# Side-chain changes in a nanobody designed against a GIY-YIG domain-containing protein

The target was a GIY-YIG domain-containing protein from a Marinimicrobia bacterium.

Target sequence: MNSWFVYLLVTEEGQTYVGATVDPDRRLRQHNGLIVGGARATAARVGQGLVWRRMCYVSGFPDNHAALQFEWRWKSLSRKKDLQGLDPVSRRMEALQQLLALDRPTSRAEPYSSYEGEGPVVHWE

Starting nanobody, numbered sequentially along the chain: EVQLVESGGGVVQPGGSLRLSCAASGFTISEYIMYWYRQAAGIERELIASISIGGLTNYVDSVKGRFTISRDNSENTMYLQMNSLRAEDTGLYYCAALPKIIRAGTPPEGNYYWGQGTLVTVSS

Structure prediction before any mutation:
């Protein structure tokens, strides 16, 4: 049974990418073009000579649906007007803190308290 | 007991430089994301710089190119080198530390360890 993770990637120039995966280490290699399967947006930065590094991953989701709801809300909160004065990395970090302070990622999602275990857990790197 | 203690603040003329220190005790700074925030009078505290566990630095646009965050793990101390200071850099400067592992349900401010701040005044 695969566990699902939501992750944040950054470059040294401050570009960011949020995604979800069952294998964060393999997914990072894909984004860096070391193996096939990256995303167009991340491949463009690799083509410019930049390297993606994982800043954190989030574990503790019961299934992929919960992980995808969390990923969506993280991206949605990152775009909010109150964060638009921040640089992209700070925007992602503040959005994540706001998301962790909610009881659930979206109005139709199960609350974090209903997950087996402790709910979402962030692992900073 | 966990503590963060800022020092190095003072009065400086525009164009001048200051180096702030943030000495940590009770934890090892290399296992934390470390931050500098500043707070001007009447304004909410704002993030200005960070250094990740892996050593990746980040700066807000208003200080990029003028400020440099760094850390010395052997002295368990983080630094902020501030060059080309401007009047708008005046404020109370805080360091903060975010632990490697964060769980949902904790209020955002409750995840951080905070220092008490050191005052920087840029004026002629």
């Amino acid at each position: 049974m695969n566990s699902w993770f939501v992750y944040l990637l950054v470059t040294e120039e401050g570009q960011t990418y949020v995604g979800a995966t069952v294998d964060p280490d393999r997914r990072l290699r894909q984004h860096n073009g070391l193996i096939v399967g990256g995303a167009r947006a991340t491949a463009a930065r690799v083509g410019q000579g930049l390297v993606w590094r994982r800043m954190c991953y989030v574990s503790g989701f019961p299934d992929n649906h919960a992980a995808l709801q969390f990923e969506w809300r993280w991206k949605s909160l990152s775009r909010k007007k109150d964060l638009q004065g921040l640089d992209p990395v700070s925007r992602r970090m503040e959005a994540l803190q706001q998301l962790l302070a909610l009881d659930r990622p979206t109005s139709r999602a199960e609350p974090y308290s209903s997950y087996e275990g402790e709910g979402p857990v962030v692992h900073w790197e | 007991e966990v503590q963060l203690v800022e020092s190095g603040g003072g009065v400086v003329q525009p164009g001048g430089s200051l180096r702030l220190s943030c000495a940590a005790s009770g934890f090892t700074i290399s296992e934390y994301i470390m931050y500098w925030y500043r707070q001007a009078a009447g304004i909410e505290r704002e993030l200005i710089a960070s250094i990740s566990i892996g050593g990746l630095t980040n700066y807000v646009d208003s200080v990029k190119g003028r400020f440099t965050i760094s850390r010395d793990n052997s002295e368990n101390t983080m630094y902020l080198q501030m060059n080309s200071l401007r009047a708008e850099d005046t404020g109370l400067y805080y360091c903060a530390a975010l632990p490697k592992i964060i769980r949902a349900g904790t209020p955002p401010e409750g995840n951080y360890y905070w220092g008490q701040g050191t005052l920087v005044t840029v004026s002629s």

All structures and effects on binding described here were computed, not measured.

## Pro108Asn

Pro108, in the binder's CDR3 loop, rested against target Gln97 and Ala101. With asparagine in its place, the nanobody was predicted to bind much more weakly than the starting design, which remained the parent sequence. No reliable complex emerged. Proline's ring may both stiffen the loop and offer a nonpolar surface to the target helix, roles that asparagine would fill poorly.

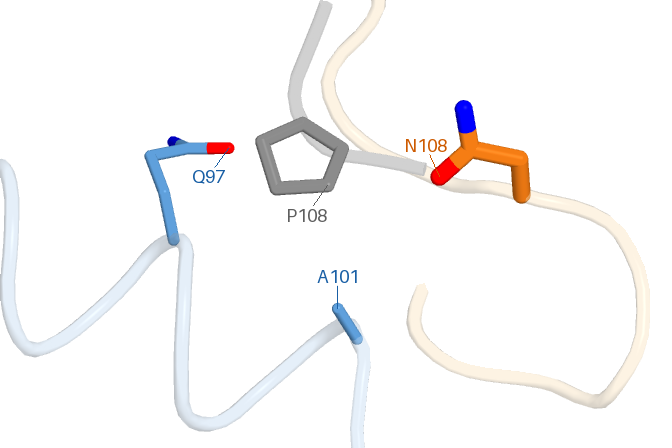
Pro108Asn overlaid on the parent pose, with the old side chain in gray, the new one in orange, and target Gln97 and Ala101 in blue. Here and below, any dashes link polar atoms that lie close in one sampled model; some don't hold up in repeat predictions, and the text doesn't count them.

## Ala104Gly

This change removed the methyl group of CDR3 Ala104, a residue that touched target Tyr112 and Pro120 and shared a backbone hydrogen bond with the latter. It was expected to reduce affinity sharply and was discarded. The binding mode became uncertain, perhaps because glycine gave up the packing and loosened the backbone.

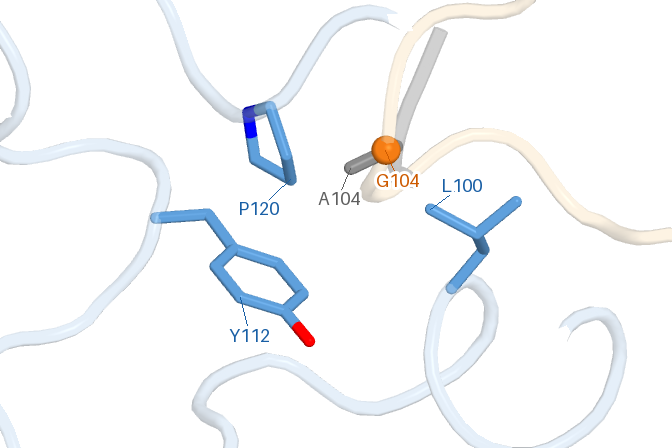
Ala104Gly beside target Leu100, Tyr112 and Pro120.

## Lys100Phe

Lys100 of CDR3, whose backbone was hydrogen-bonded to that of target Trp124, became phenylalanine. The variant was predicted to bind far more weakly than the parent sequence and could not be placed with confidence. The contacts did not explain this, since phenylalanine can form the same backbone bond.

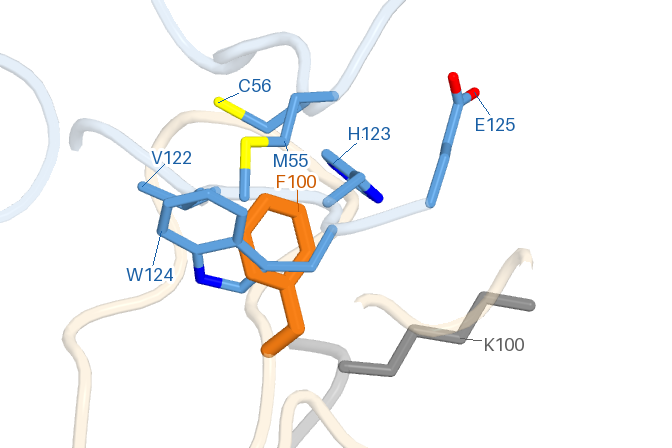
Lys100Phe overlaid on the parent pose, near target Met55, Cys56 and Val122 through Glu125.

## Lys100Trp

Tryptophan replaced the same lysine, the backbone partner of target Trp124. A large reduction in affinity was predicted, and lysine stayed. No dependable pose was found; either aromatic bulk or the loss of positive charge could have been responsible.

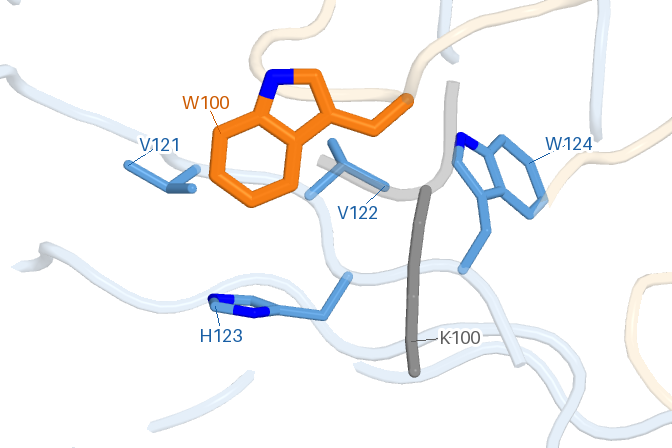
Lys100Trp overlaid on the parent pose, alongside target Val121 through Trp124.

## Thr106Tyr

Thr106 in CDR3 only grazed target Leu100 and Ala101. Changing it to tyrosine was expected to reduce affinity, so the parent sequence was kept. The ring found no lasting partner on the target, and binder Asn111 lost its hydrogen bond to target Gln97, suggesting that the larger residue disturbed the loop.

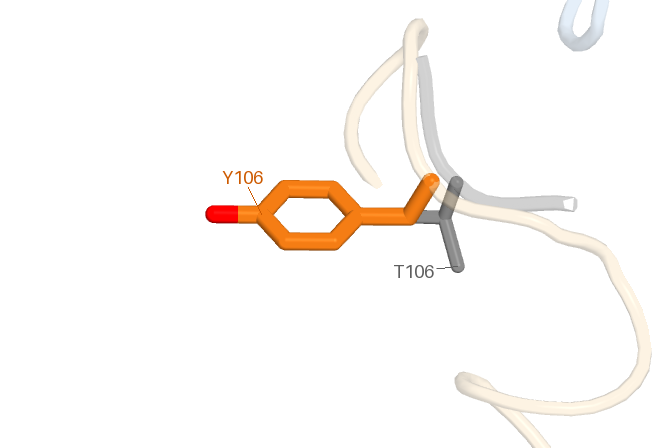
Thr106Tyr, with no target residue near enough to be drawn.

## Ala104Leu

Leucine was substituted for binder Ala104, which lay against target Tyr112 and Pro120. This variant was predicted to bind much more weakly than the parent sequence and had no well-defined pose. Taken with the glycine result, this suggested a site that rewards a methyl group but has little room for more.

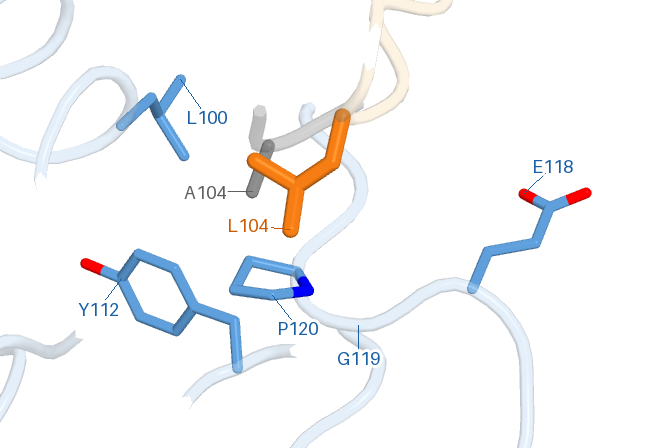
Ala104Leu among target Leu100, Tyr112, Glu118, Gly119 and Pro120.

## Ile53Lys

In CDR2, Ile53 contacted target Trp124 and Glu125. Its replacement by lysine was expected to reduce affinity greatly and was not retained. No convincing complex was obtained. Although lysine might have paired with the glutamate, branched nonpolar packing against the tryptophan probably mattered more.

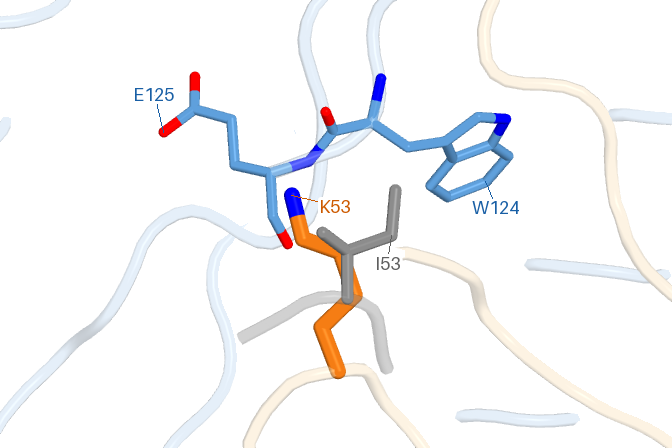
Ile53Lys next to target Trp124 and Glu125.

## Lys100Val

Binder Lys100, paired through its backbone with target Trp124, was changed to the small, branched valine. The variant was predicted to bind far more weakly than the parent sequence, and its position on the target was unresolved. Bulk alone therefore seemed an unlikely explanation at this site, whereas valine and both aromatic residues all lacked lysine's charge.

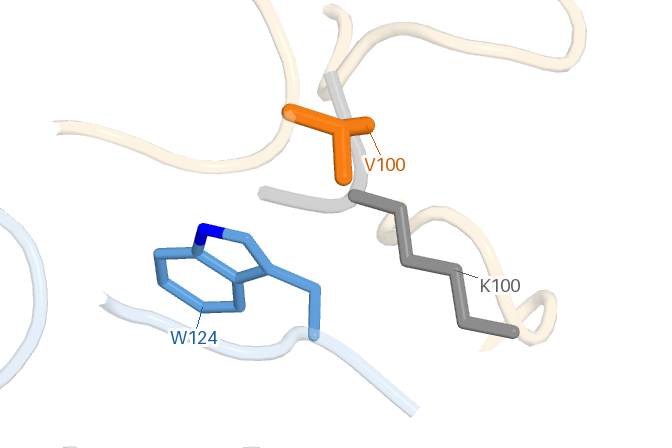
Lys100Val beside target Trp124.

## Ile102Leu

Ile102 of CDR3 leaned on target Leu100 and formed a backbone hydrogen bond with target Val122. Exchanging it for its isomer leucine was expected to enhance affinity greatly, and this variant became the parent sequence.

Leu102 kept both interactions and added packing against target Gln97 and Val122. Elsewhere, binder Tyr112 settled against target Gln97 and hydrogen-bonded to it, while the bond from the backbone of binder Gly54 to target Arg53 was lost. Moving the branch point one carbon outward probably improved the fit between the target's helix and strand, allowing the rest of CDR3 to sit more closely.

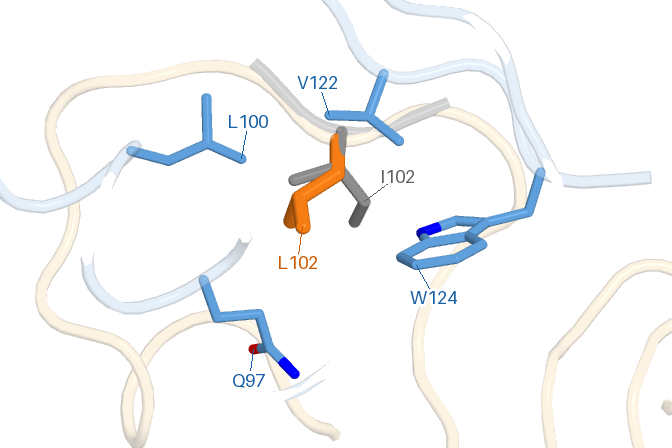
Ile102Leu with target Gln97, Leu100, Val122 and Trp124.

## Leu56Tyr and Tyr59Leu

Two CDR2 residues changed together: Leu56, which touched target Val10, became tyrosine, and Tyr59, which scarcely reached target Asp87, became leucine. The variant was predicted to bind more tightly, and both changes joined Ile102Leu in the parent sequence.

Tyr56 spread across target Val10, Thr11, Arg53, Met55 and Val89 and formed a hydrogen bond to the Thr11 backbone. Leu59 remained at the margin. A broad ring with a polar tip plausibly suited this largely nonpolar patch and its exposed backbone, but neither change was tested alone, so the gain could not be assigned to one.

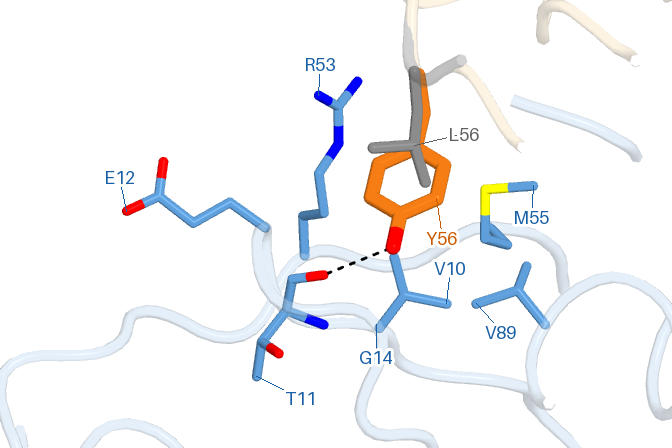
Leu56Tyr surrounded by target residues including Val10, Thr11, Arg53, Met55 and Val89.

## Tyr112Arg

The binder's Tyr112, in CDR3, lay against target Gln97 and hydrogen-bonded to it. Arginine here was expected to reduce affinity, and tyrosine was kept. Arg112 merely brushed target Glu94 and Gln97, while binder Leu98 and Leu102 both lost contact with Gln97. The ring may thus have organized the packing around that glutamine in a way that a flexible, charged chain could not.

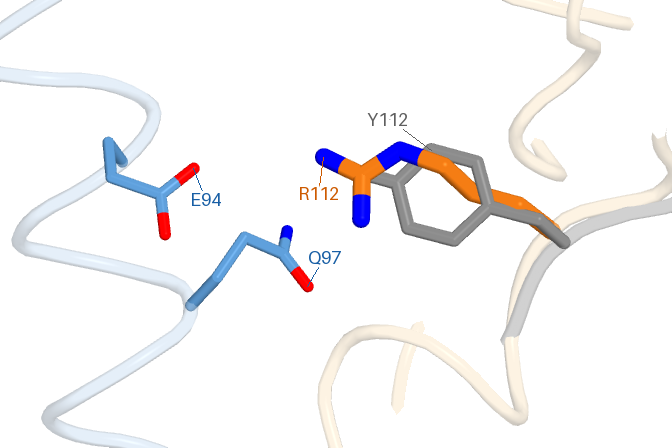
Tyr112Arg near target Glu94 and Gln97.

## Lys100Met

Methionine, similar to lysine in shape, replaced binder Lys100 at its backbone pairing with target Trp124. The variant was predicted to bind much more weakly than the parent sequence and yielded no trustworthy pose. Because even this close mimic was not tolerated, the charged amino group seemed important, although no modelled contact showed why.

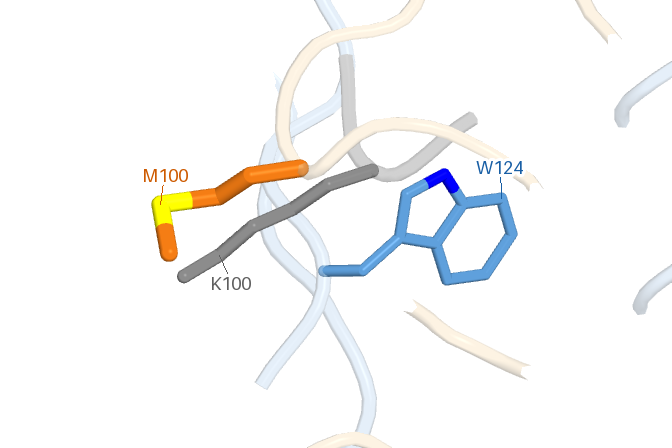
Lys100Met beside target Trp124.

## Gly54Leu

In the current parent sequence, the backbone of CDR2 Gly54 again formed a hydrogen bond to target Arg53. Introducing leucine was expected to reduce affinity severely, so glycine remained. The complex could not be modelled reliably. A side chain may have crowded the target or prevented a turn that depended on glycine's flexibility.

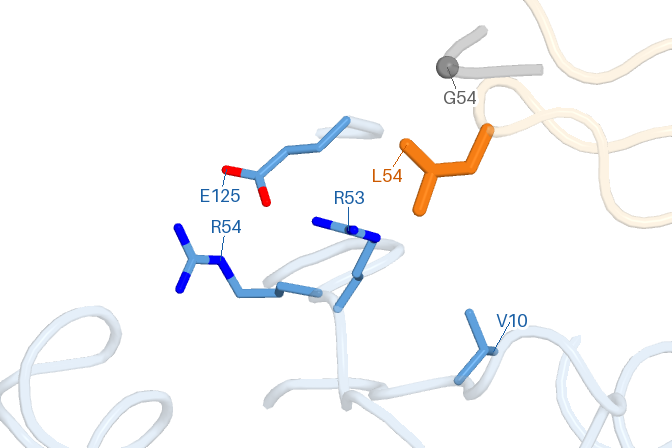
Gly54Leu with target Val10, Arg53, Arg54 and Glu125.

## Gly54Leu and Asn111Trp

This variant combined Gly54Leu, facing target Arg53, with tryptophan in place of CDR3 Asn111, a hydrogen-bond partner of target Gln97. It was predicted to bind far more weakly than the parent sequence, with no clear binding mode. Gly54Leu alone had caused a large predicted loss, so the tryptophan's own effect was unknown.

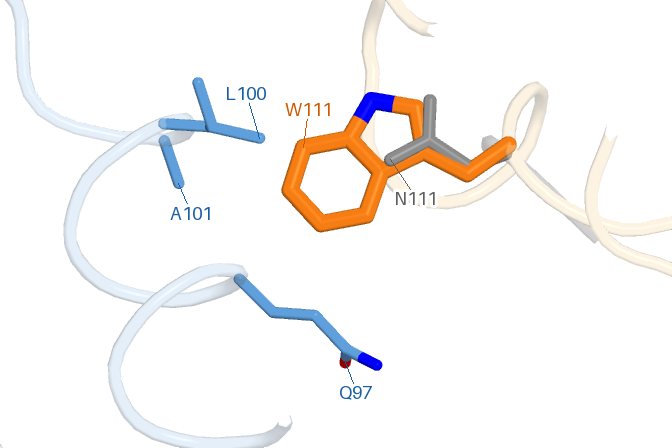
Asn111Trp near target Gln97, Leu100 and Ala101.

## Lys100Met and Asn111Trp

Lys100Met and Asn111Trp together altered the CDR3 residues that hydrogen-bonded to target Trp124 and Gln97, respectively. The pair was expected to reduce affinity greatly and was not carried forward. The pose was again uncertain. Lys100Met could account for the result, which showed only that tryptophan did not rescue it.

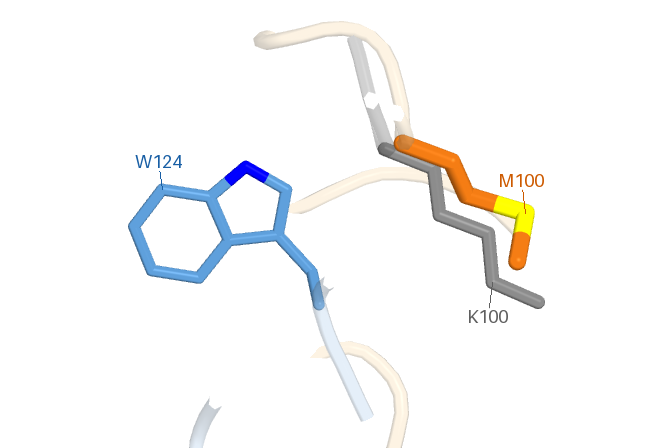
Lys100Met in the double variant, beside target Trp124.

## The design with Leu56Tyr, Tyr59Leu and Ile102Leu

The best design carried these three changes. Its interface was modelled with confidence, and it was predicted to bind much more tightly than the starting nanobody.

Final sequence: EVQLVESGGGVVQPGGSLRLSCAASGFTISEYIMYWYRQAAGIERELIASISIGGYTNLVDSVKGRFTISRDNSENTMYLQMNSLRAEDTGLYYCAALPKILRAGTPPEGNYYWGQGTLVTVSS

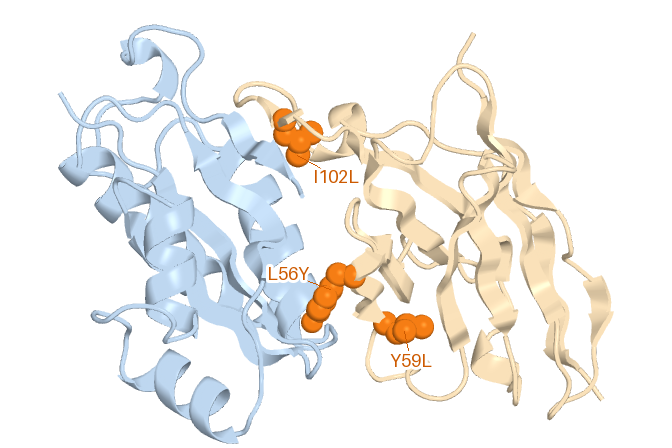
The final complex, with the target in pale blue, the binder in pale orange, and the side chains changed by Leu56Tyr, Tyr59Leu and Ile102Leu as orange spheres.

The predictions favored a CDR3 that ran along the target's C-terminal segment, with binder Lys100, Leu102 and Ala104 forming backbone hydrogen bonds to target Trp124, Val122 and Pro120, respectively. Side chains still mattered there: lysine was preferred to every hydrophobic replacement at position 100, leucine to isoleucine at 102, and alanine to both glycine and leucine at 104. On the neighboring target helix, Gln97 gathered binder Leu98, Leu102, Pro108, Asn111 and Tyr112, with rigid proline favored at 108 and aromatic tyrosine at 112.

In CDR2, the predictions favored nonpolar Ile53 against target Trp124, glycine at 54, and Tyr56 over the patch around target Val10, the last tested only alongside Leu59. They argued against bulky residues at binder positions 54, 104 and 106, positive charge in place of packing at 53 and 112, and removal of the charge at 100.